# Fitting an antibody to a charged face of a VapC45 PIN like domain

A protein surface rich in charged side chains is comfortable in water, so a binder must compensate for the solvation it strips away. That is the problem posed by this site on a VapC45 PIN like domain-containing protein from Hyphomicrobiales. Its helices display acids and bases, while neighbouring strands and loops mix polar groups with aromatic rings and prolines.

Target sequence: MKLLVDHNLSPAIARALQPLYPDHTFQALKDRFPPDTSDVDWMTELDRESGWAVLTKDLRIQSRPHERLALDRSKIVFFFLEGAWRKYSVPEAAARLIRLVPLMAKTVDIADRGRFALPINAGSKLRPHRD

Starting antibody Fv: VH: QVQLTESGPGLVAPSQSLSITCTVSGFSLSLFILHWVRQPPGKGLEWLVVIFFTGSTYYNSALKSRLSISKDNSKSQVFLKMNSLQTDDTAMYYCARDWTLQYWGQGTTLTVSS VL: DIELTQSPATLSVTPGDSVSLSCRASQSVSGALHWYQQKSHESPRLLIKYASSSMSGIPSRFSGSGSGTDFTLSINSVETEDFGMYFCQQSGSAPLTFGGGTKLEIK

Predicted complex (target, then binder):
């Protein structure tokens, strides 16, 4: 699995996960692309390569029609950190994400696109993300 | 078939300006990222600049004051302009596609000599 | 800027030998490290992306490994067409940077 950590999450999350899963790629959007790269630009680039997923708290894209259209057309899996996730510190979020990497990787292997709410517990099922 | 073809003046005197053109086929410039990369004779590769499909640009900071990139989507062309040329700008100049630089042109040689 | 250091600078080998080429980054690039082959008078050819993902049409004798700062390109049983330059390149942080290269030459 190749996972991109969005601007609204700490780059430290990608850096913490990488040593524990050397067969996966974890990158922070802030580290990969120049400052102020538009959502359409980096999503279009990711869509050129299979196996990318995006981890995010919320996408401002959902409030803009042309950016939503780019999201809907992309072959990218999005994992959303909703509800209780938003209250966790960076270390607490990273600790829980370590347990969820297998679920995310399996989802990326099966689905070529989609938007999912990431569960708190690794034993729980993914749910569709609702706008 | 994806193709990239660089063209330029070949030989230029120091202190002059030039434009190098990358002509592409098999894909639309409105949907893909392009880079310029150079390679001095017998040396390694140096990344110069990227232009995104939206027209946004990012330059190698060491060269930013002398470089300008632009594109014409309707002509399938990307242009690299360089000012204040020096002899150490002598290199093979490549355009390349995608963030991972998967597709490369065959390059065009620029020689800066008096 | 992230500096990539390739070692050794030159490898002299006989066809059939197995070799490993090293690339080390000055800071973590996570898994965003790519390997290129460049033969004399040719443009670079992407062999491996994201440390270990082989490009279509690349012989199975080429493989990549590593993460963070330390990366390796391995060639099992070098063939005569494999001689040339090998470069690593990182895309984990802007600006994009390349290693100085390793020359693979016939002994």
């Amino acid at each position: 699995m190749k996972l991109l950590v969005d601007h609204n999450l700490s780059p430290a999350i990608a850096r913490a996960l990488q040593p524990l899963y050397p067969d996966h790629t974890f990158q922070a959007l802030k580290d990969r692309f120049p400052p102020d790269t538009s959502d359409v630009d980096w999503m279009t680039e990711l869509d050129r390569e299979s196996g990318w997923a995006v981890l995010t708290k919320d996408l401002r894209i959902q409030s803009r029609p042309h950016e939503r259209l780019a999201l809907d057309r992309s072959k990218i899996v999005f994992f959303f950190l909703e509800g209780a996730w938003r209250k966790y510190s960076v270390p607490e979020a990273a600790a829980r994400l370590i347990r969820l990497v297998p679920l995310m990787a399996k989802t990326v292997d099966i689905a070529d696109r989609g938007r999912f709410a990431l569960p708190i517990n690794a034993g729980s099922k993914l749910r569709p993300h609702r706008d | 078939q994806v193709q990239l073809t660089e063209s330029g003046p070949g030989l230029v005197a120091p202190s002059q300006s030039l434009s190098i053109t990358c002509t592409v086929s098999g894909f639309s410039l409105s949907l893909f990222i392009l880079h310029w990369v150079r390679q001095p004779p017998g040396k390694g590769l140096e990344w110069l600049v990227v232009i995104f499909f939206t027209g946004s640009t990012y330059y190698n900071s060491a060269l930013k004051s002398r470089l300008s990139i632009s594109k014409d989507n309707s002509k399938s062309q990307v242009f690299l302009k360089m000012n204040s040329l020096q002899t150490d700008d002598t290199a093979m100049y490549y355009c390349a596609r995608d963030w991972t630089l998967q597709y490369w042109g065959q390059g065009t040689t620029l020689t800066v000599s008096s | 800027d992230i500096e990539l250091t390739q070692s050794p600078a030159t490898l002299s080998v006989t066809p059939g030998d197995s070799v490993s080429l090293s690339c080390r980054a000055s800071q973590s690039v996570s898994g965003a490290l790519h390997w290129y082959q460049q033969k004399s008078h040719e443009s670079p050819r992407l062999l491996i992306k994201y440390a270990s993902s082989s490009m279509s049409g690349i012989p199975s004798r080429f493989s990549g490994s590593g993460s963070g700062t330390d990366f390796t390109l391995s060639i099992n049983s070098v063939e005569t067409e494999d001689f040339g330059m090998y470069f690593c390149q990182q895309s984990g942080s802007a600006p994009l940077t390349f290693g100085g290269g390793t020359k693979l030459e016939i002994k």

All structures and changes in binding described here are computed, not measured. Antibody residues are labelled VH or VL and numbered sequentially along each chain. Each step mutates the best design so far, called the reference, and is compared with it.

## 1. VL G92Y

With VL G92Y, the antibody is expected to be a stronger binder. The CDR-L3 glycine only grazes target D31 and R32. Tyrosine lies against target Q27 and hydrogen bonds to it through its own backbone, while VL S30 and S67 gain hydrogen bonds to target Q18. The ring plausibly covers surface that glycine leaves unused. This design becomes the reference.

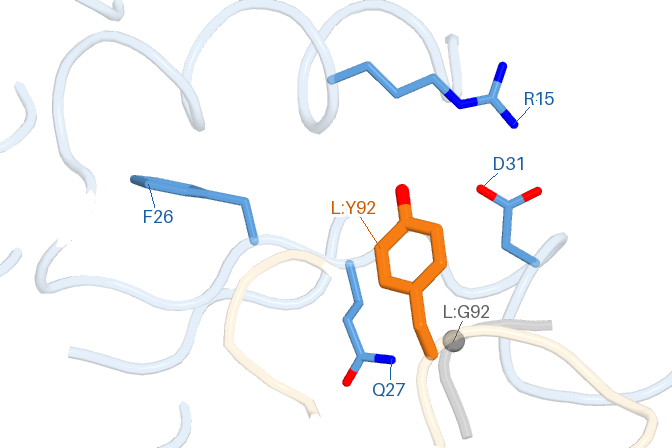
VL G92Y with the old side chain in gray, the new in orange, and target R15, F26, Q27 and D31 in blue. Dashes in these pictures mark polar contacts in a single prediction; the description keeps to bonds found in a majority of the models.

## 2. VH S56A

VH S56A has a strongly negative predicted effect. The CDR-H2 serine sits at the edge of contact with target D41, and with alanine the complex cannot be modelled reliably. A hydroxyl may matter beside this acidic surface, but so faint a contact does not explain the loss. Serine stays.

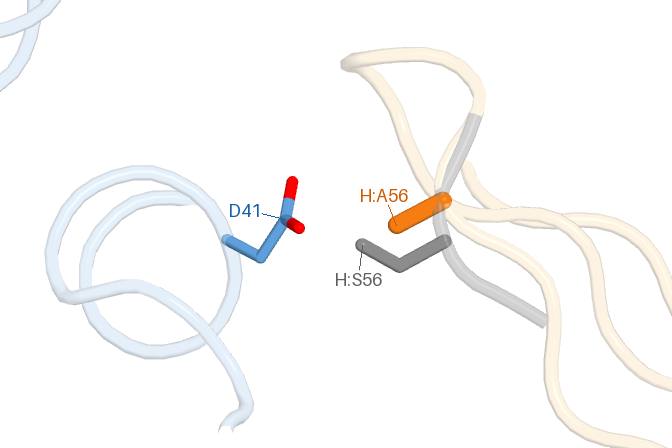
VH S56A near target D41.

## 3. VL A32Q

VL A32Q scores far below the reference. This CDR-L1 alanine just brushes target T25 and Q27, and glutamine yields no dependable placement of the antibody. The longer side chain may lack room, though there is no trustworthy structure to confirm that. Alanine is retained.

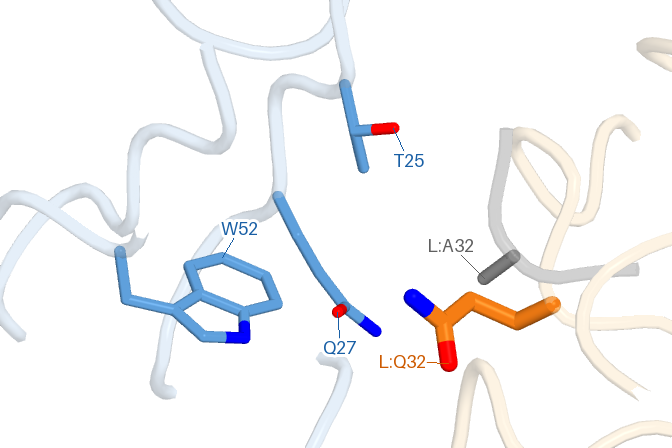
VL A32Q near target T25, Q27 and W52.

## 4. VH L31E + VL S30G

VH L31E + VL S30G is expected to be a much stronger binder. In CDR-H1, glutamate keeps leucine's backbone hydrogen bond to target R48, and its charge may complement that arginine. In CDR-L1, glycine gives up serine's hydrogen bonds to target Q18 and the F26 backbone.

The antibody shifts. VH S56 now meets target P34 and hydrogen bonds to D36, VH Y58 bonds to the target K30 backbone, and VH T54 releases target D41. Removing the serine side chain may permit this seating, but neither mutation can be credited alone. Both enter the reference.

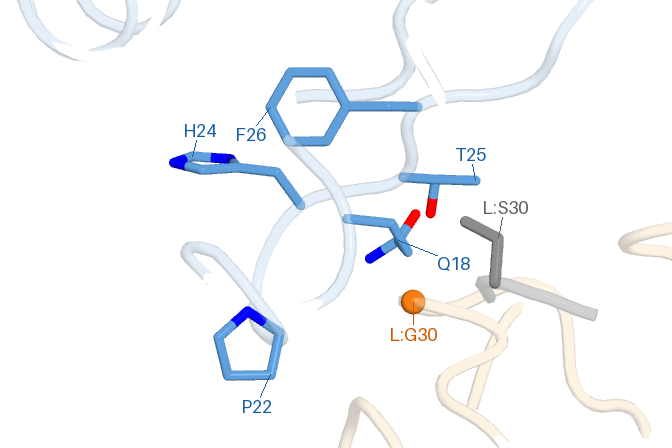
VL S30G beside target Q18, P22, H24, T25 and F26.

## 5. VL Y92A

The predicted effect of VL Y92A is strongly negative. In the reference, tyrosine spreads across target Q18, T25, F26 and Q27, with hydrogen bonds to the F26 backbone and to Q27. Alanine offers only a backbone-to-backbone bond with target R32. The antibody moves and VH S56 loses target P34 and D36, suggesting that the tyrosine helps position both chains. It stays.

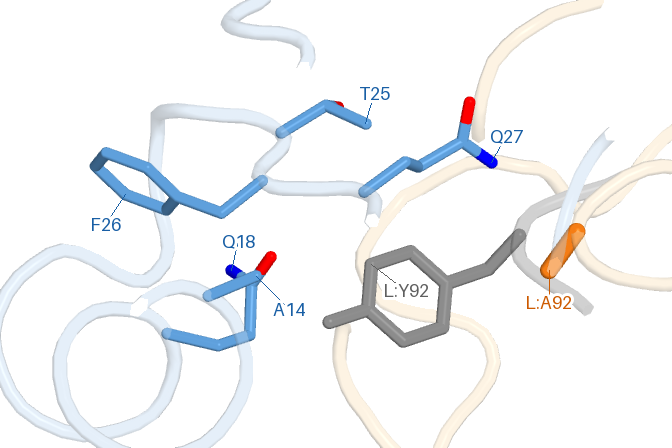
VL Y92A with target A14, Q18, T25, F26 and Q27.

## 6. VL Y92H

VL Y92H is expected to be a much weaker binder. Histidine merely skims target F26, Q27, D31 and R32, forming neither of tyrosine's hydrogen bonds, and VH S56 again loses its contacts. Aromaticity alone appears insufficient: the smaller, more polar ring probably cannot span the patch. The reference is unchanged.

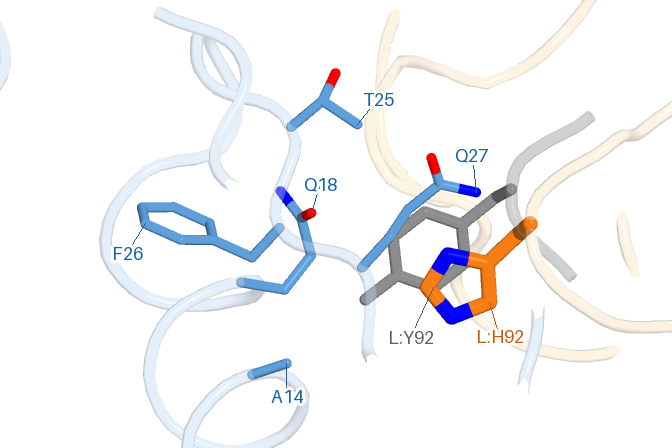
VL Y92H with target A14, Q18, T25, F26 and Q27.

## 7. VH L34I + VL Y92R

Together, VH L34I + VL Y92R score far below the reference. VH L34, in CDR-H1, has no consistent target contact, whereas VL Y92 has an extensive footprint. No reliable complex emerges. Losing the tyrosine is the likelier cause, but this step cannot separate the mutations, and neither is kept.

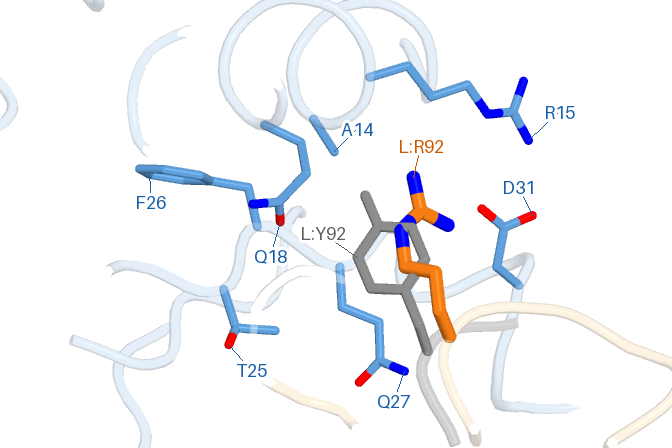
VL Y92R laid onto the reference pose, near target Q18, T25, F26 and Q27.

## 8. VH E31Q + VL G30N

For VH E31Q + VL G30N, the predicted effect is strongly negative. Glutamine removes the charge, and the backbone hydrogen bond to target R48 disappears. Asparagine touches target Q18 and bonds to the F26 backbone, much as serine once did. The antibody shifts, recovering some early contacts but losing those of VH S56. An added local hydrogen bond can thus accompany a poorer overall fit. Both mutations are dropped, with their separate effects unresolved.

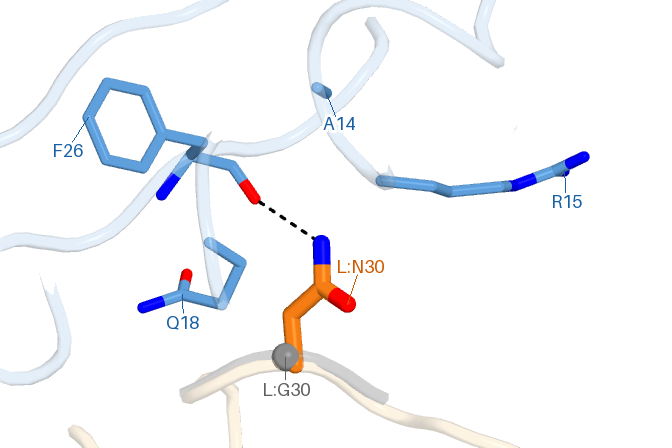
VL G30N with the old binder laid onto the new pose, near target A14, R15, Q18 and F26.

## 9. VH W99Q

VH W99Q is expected to be a weaker binder. The CDR-H3 tryptophan rests against target R32, a pairing that can offer both nonpolar and cation–π interactions. Glutamine makes only glancing contact with target R32, F33, E45 and E49, probably because it lacks that broad face. Tryptophan remains.

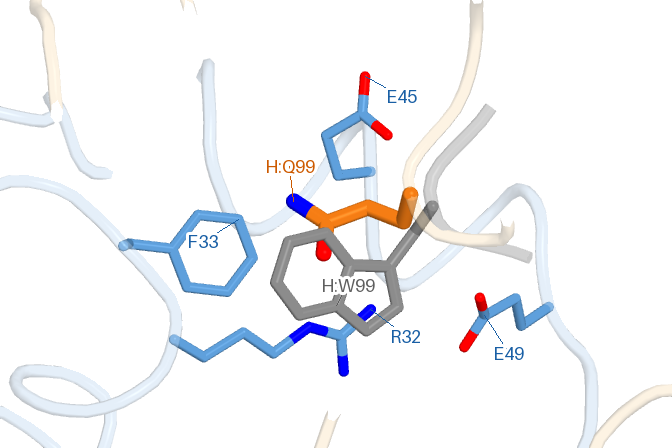
VH W99Q among target R32, F33, E45 and E49.

## 10. VH F53G + VH W99Q

VH F53G + VH W99Q scores below the reference. Glycine removes the CDR-H2 ring that lies along target D41 and E45. Glutamine now reaches target E45 but does not replace tryptophan's contact with R32. Since VH W99Q is already unfavourable alone, this step says little about VH F53. Neither mutation carries forward.

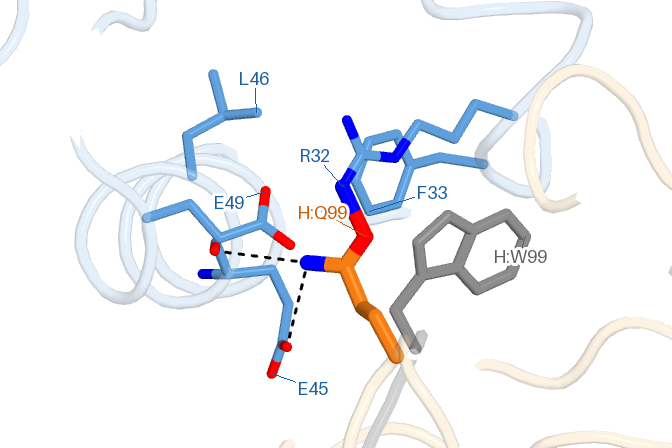
VH W99Q in the double mutant, with target R32, F33, E45, L46 and E49.

## 11. VL Y92R

On its own, VL Y92R has a strongly negative predicted effect. Tyrosine's contacts with target Q18 and T25 through Q27 give way to an uncertain complex, so this mutation suffices to account for step 7. A flexible, charged chain seems a poor substitute on this uncharged patch. Tyrosine is kept.

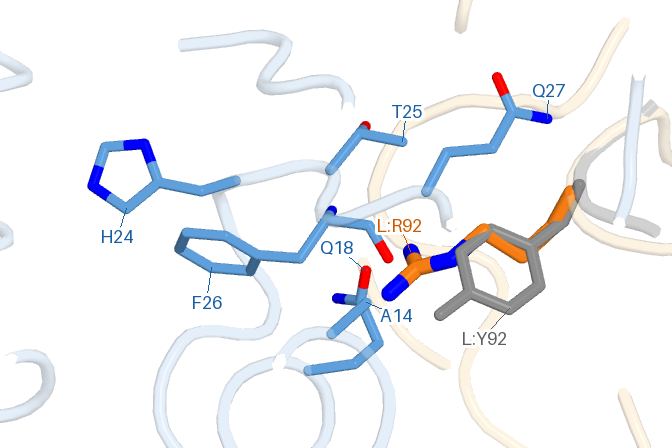
VL Y92R laid onto the reference pose, with target A14, Q18, H24, T25, F26 and Q27.

## 12. VH I33M

VH I33M scores about level with the reference. In CDR-H1, methionine settles against target E45, which isoleucine scarcely reaches, while VH Y58 loses its hydrogen bond to the target F33 backbone. These changes may cancel, or nonpolar contact with a glutamate may be worth little. Isoleucine stays.

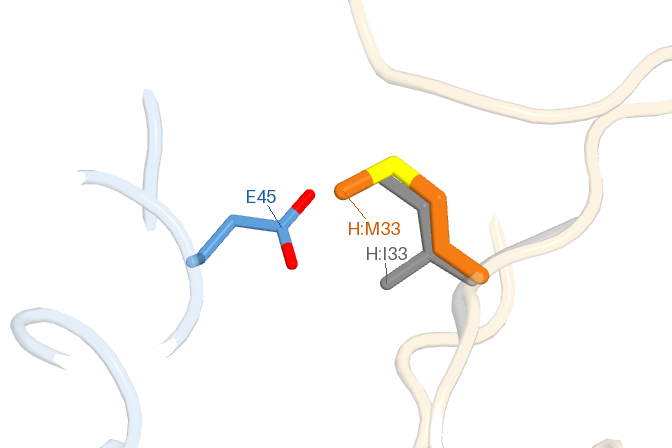
VH I33M beside target E45.

## 13. VH F52Y + VH Y58K

VH F52Y + VH Y58K is expected to be a much weaker binder. Both positions lie in CDR-H2. The new VH Y52 preserves contact with target F33 and P34 and adds a hydrogen bond to the R32 backbone. Lysine, however, loses VH Y58's coverage of target R32, F33 and P34 and its bonds to the K30 and F33 backbones. It also brings positive charge near target K30 and R32. Lysine is therefore the likelier cause, though it is not tested alone. The pair is discarded.

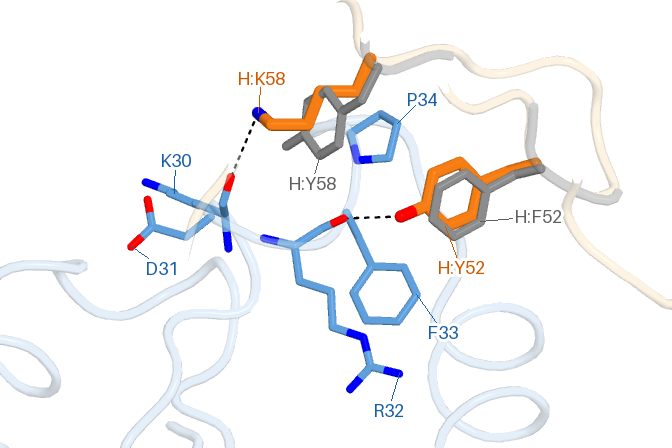
VH F52Y + VH Y58K with target K30, D31, R32, F33 and P34.

## 14. VL G31L

The predicted effect of VL G31L is roughly neutral. This CDR-L1 position keeps its backbone hydrogen bond to target T25, and leucine adds contact with target D23. There seems to be room here, but an aspartate offers a hydrophobic side chain little reward. The reference keeps glycine.

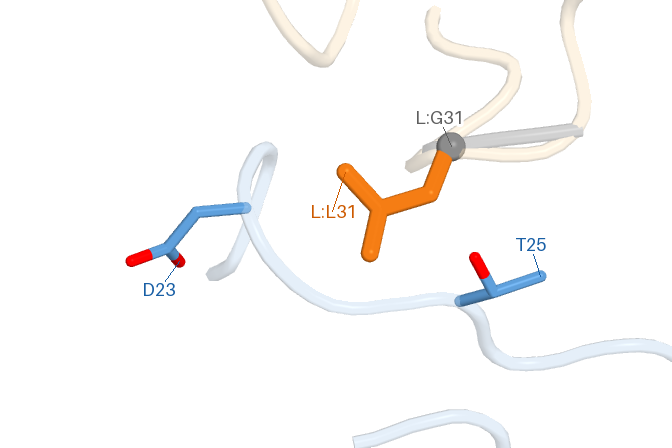
VL G31L beside target D23 and T25.

## 15. VH F32I

VH F32I scores far below the reference. The CDR-H1 phenylalanine lies against target R48, whereas isoleucine makes no lasting target contact. The antibody shifts, bringing VH R97 close to the like charge of target R48 and costing VH Y58 its bonds to the target backbone. A flat ring probably suits this arginine better than a branched aliphatic group. Phenylalanine stays.

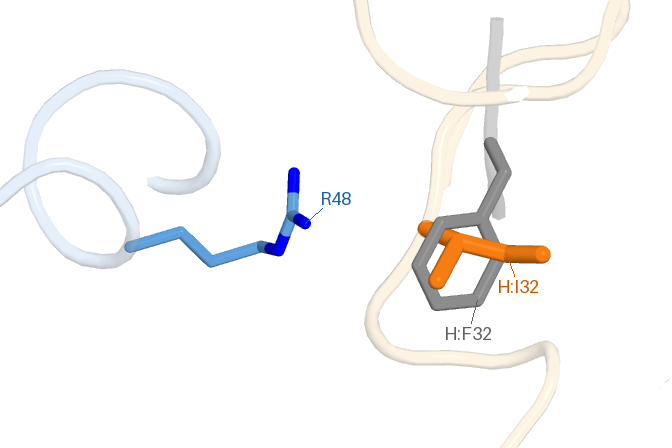
VH F32I next to target R48.

## 16. VL A94Q

VL A94Q is expected to be a stronger binder. Both alanine and glutamine make a backbone-to-backbone hydrogen bond from CDR-L3 to target D31. Elsewhere, VH T54 gains a bond to target D36, while VH E31 loses its bond to target R48 and VH Y58 lets go of target K30 and R32. These contacts do not clearly explain the gain. Glutamine joins the reference.

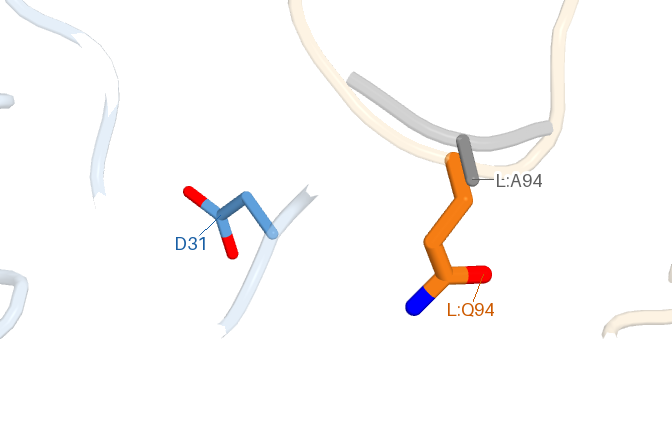
VL A94Q beside target D31.

## 17. VL Y92K

VL Y92K has a strongly negative predicted effect. Lysine preserves contact with target Q18 and the hydrogen bonds to the F26 backbone and Q27, yet loses tyrosine's close fit against T25, F26 and Q27. VL S28 and S67 also lose bonds to target Q18 and the P22 backbone, respectively. Hydrogen bonds alone apparently cannot replace the ring, and tyrosine stays.

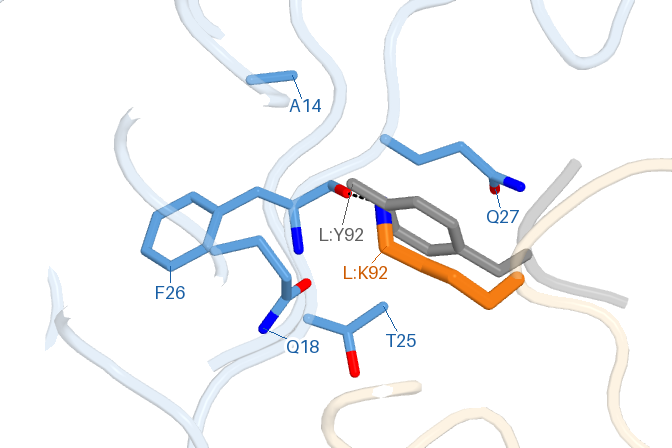
VL Y92K with target A14, Q18, T25, F26 and Q27.

## What the predictions favor

The best design comes from step 16 and carries VH L31E + VL S30G + VL G92Y + VL A94Q. Its interface is modelled with confidence, and it is expected to be a much stronger binder than the starting antibody.

Final antibody Fv: VH: QVQLTESGPGLVAPSQSLSITCTVSGFSLSEFILHWVRQPPGKGLEWLVVIFFTGSTYYNSALKSRLSISKDNSKSQVFLKMNSLQTDDTAMYYCARDWTLQYWGQGTTLTVSS VL: DIELTQSPATLSVTPGDSVSLSCRASQSVGGALHWYQQKSHESPRLLIKYASSSMSGIPSRFSGSGSGTDFTLSINSVETEDFGMYFCQQSYSQPLTFGGGTKLEIK

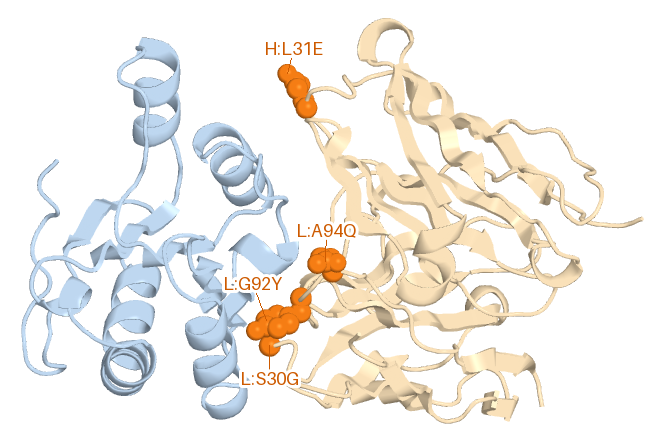
The final complex, with the target pale blue, the binder pale orange, and side chains that differ from the start as orange spheres.

The predictions favor aromatic faces supported by well-placed hydrogen bonds. The clearest preference is tyrosine at VL 92, covering target Q18 and T25 through Q27. Alanine, histidine, arginine and lysine all fare far worse there. VH F32 against target R48 and VH W99 against target R32 each outperform the nonaromatic replacement tried. VH F52 and Y58 cover target F33 and P34, VH F53 meets target D41 and E45, and VL Y50 meets target K2, E49 and W52, although their individual contributions are not isolated.

Around these rings, the modelled interface favors small hydroxyl side chains, with VH T54 and S56 bonding to target D36, VL S28 to target Q18, and framework VL S67 to target P22 and D23. It also favors alanine over glutamine at VL 32, glutamine over alanine at VL 94, and VH E31 with VL G30 as a pair.

The predictions argue against trading the contacting rings for small or positively charged side chains, or removing the VH S56 hydroxyl. Extra hydrophobic contact with target D23 or E45 brings no expected benefit.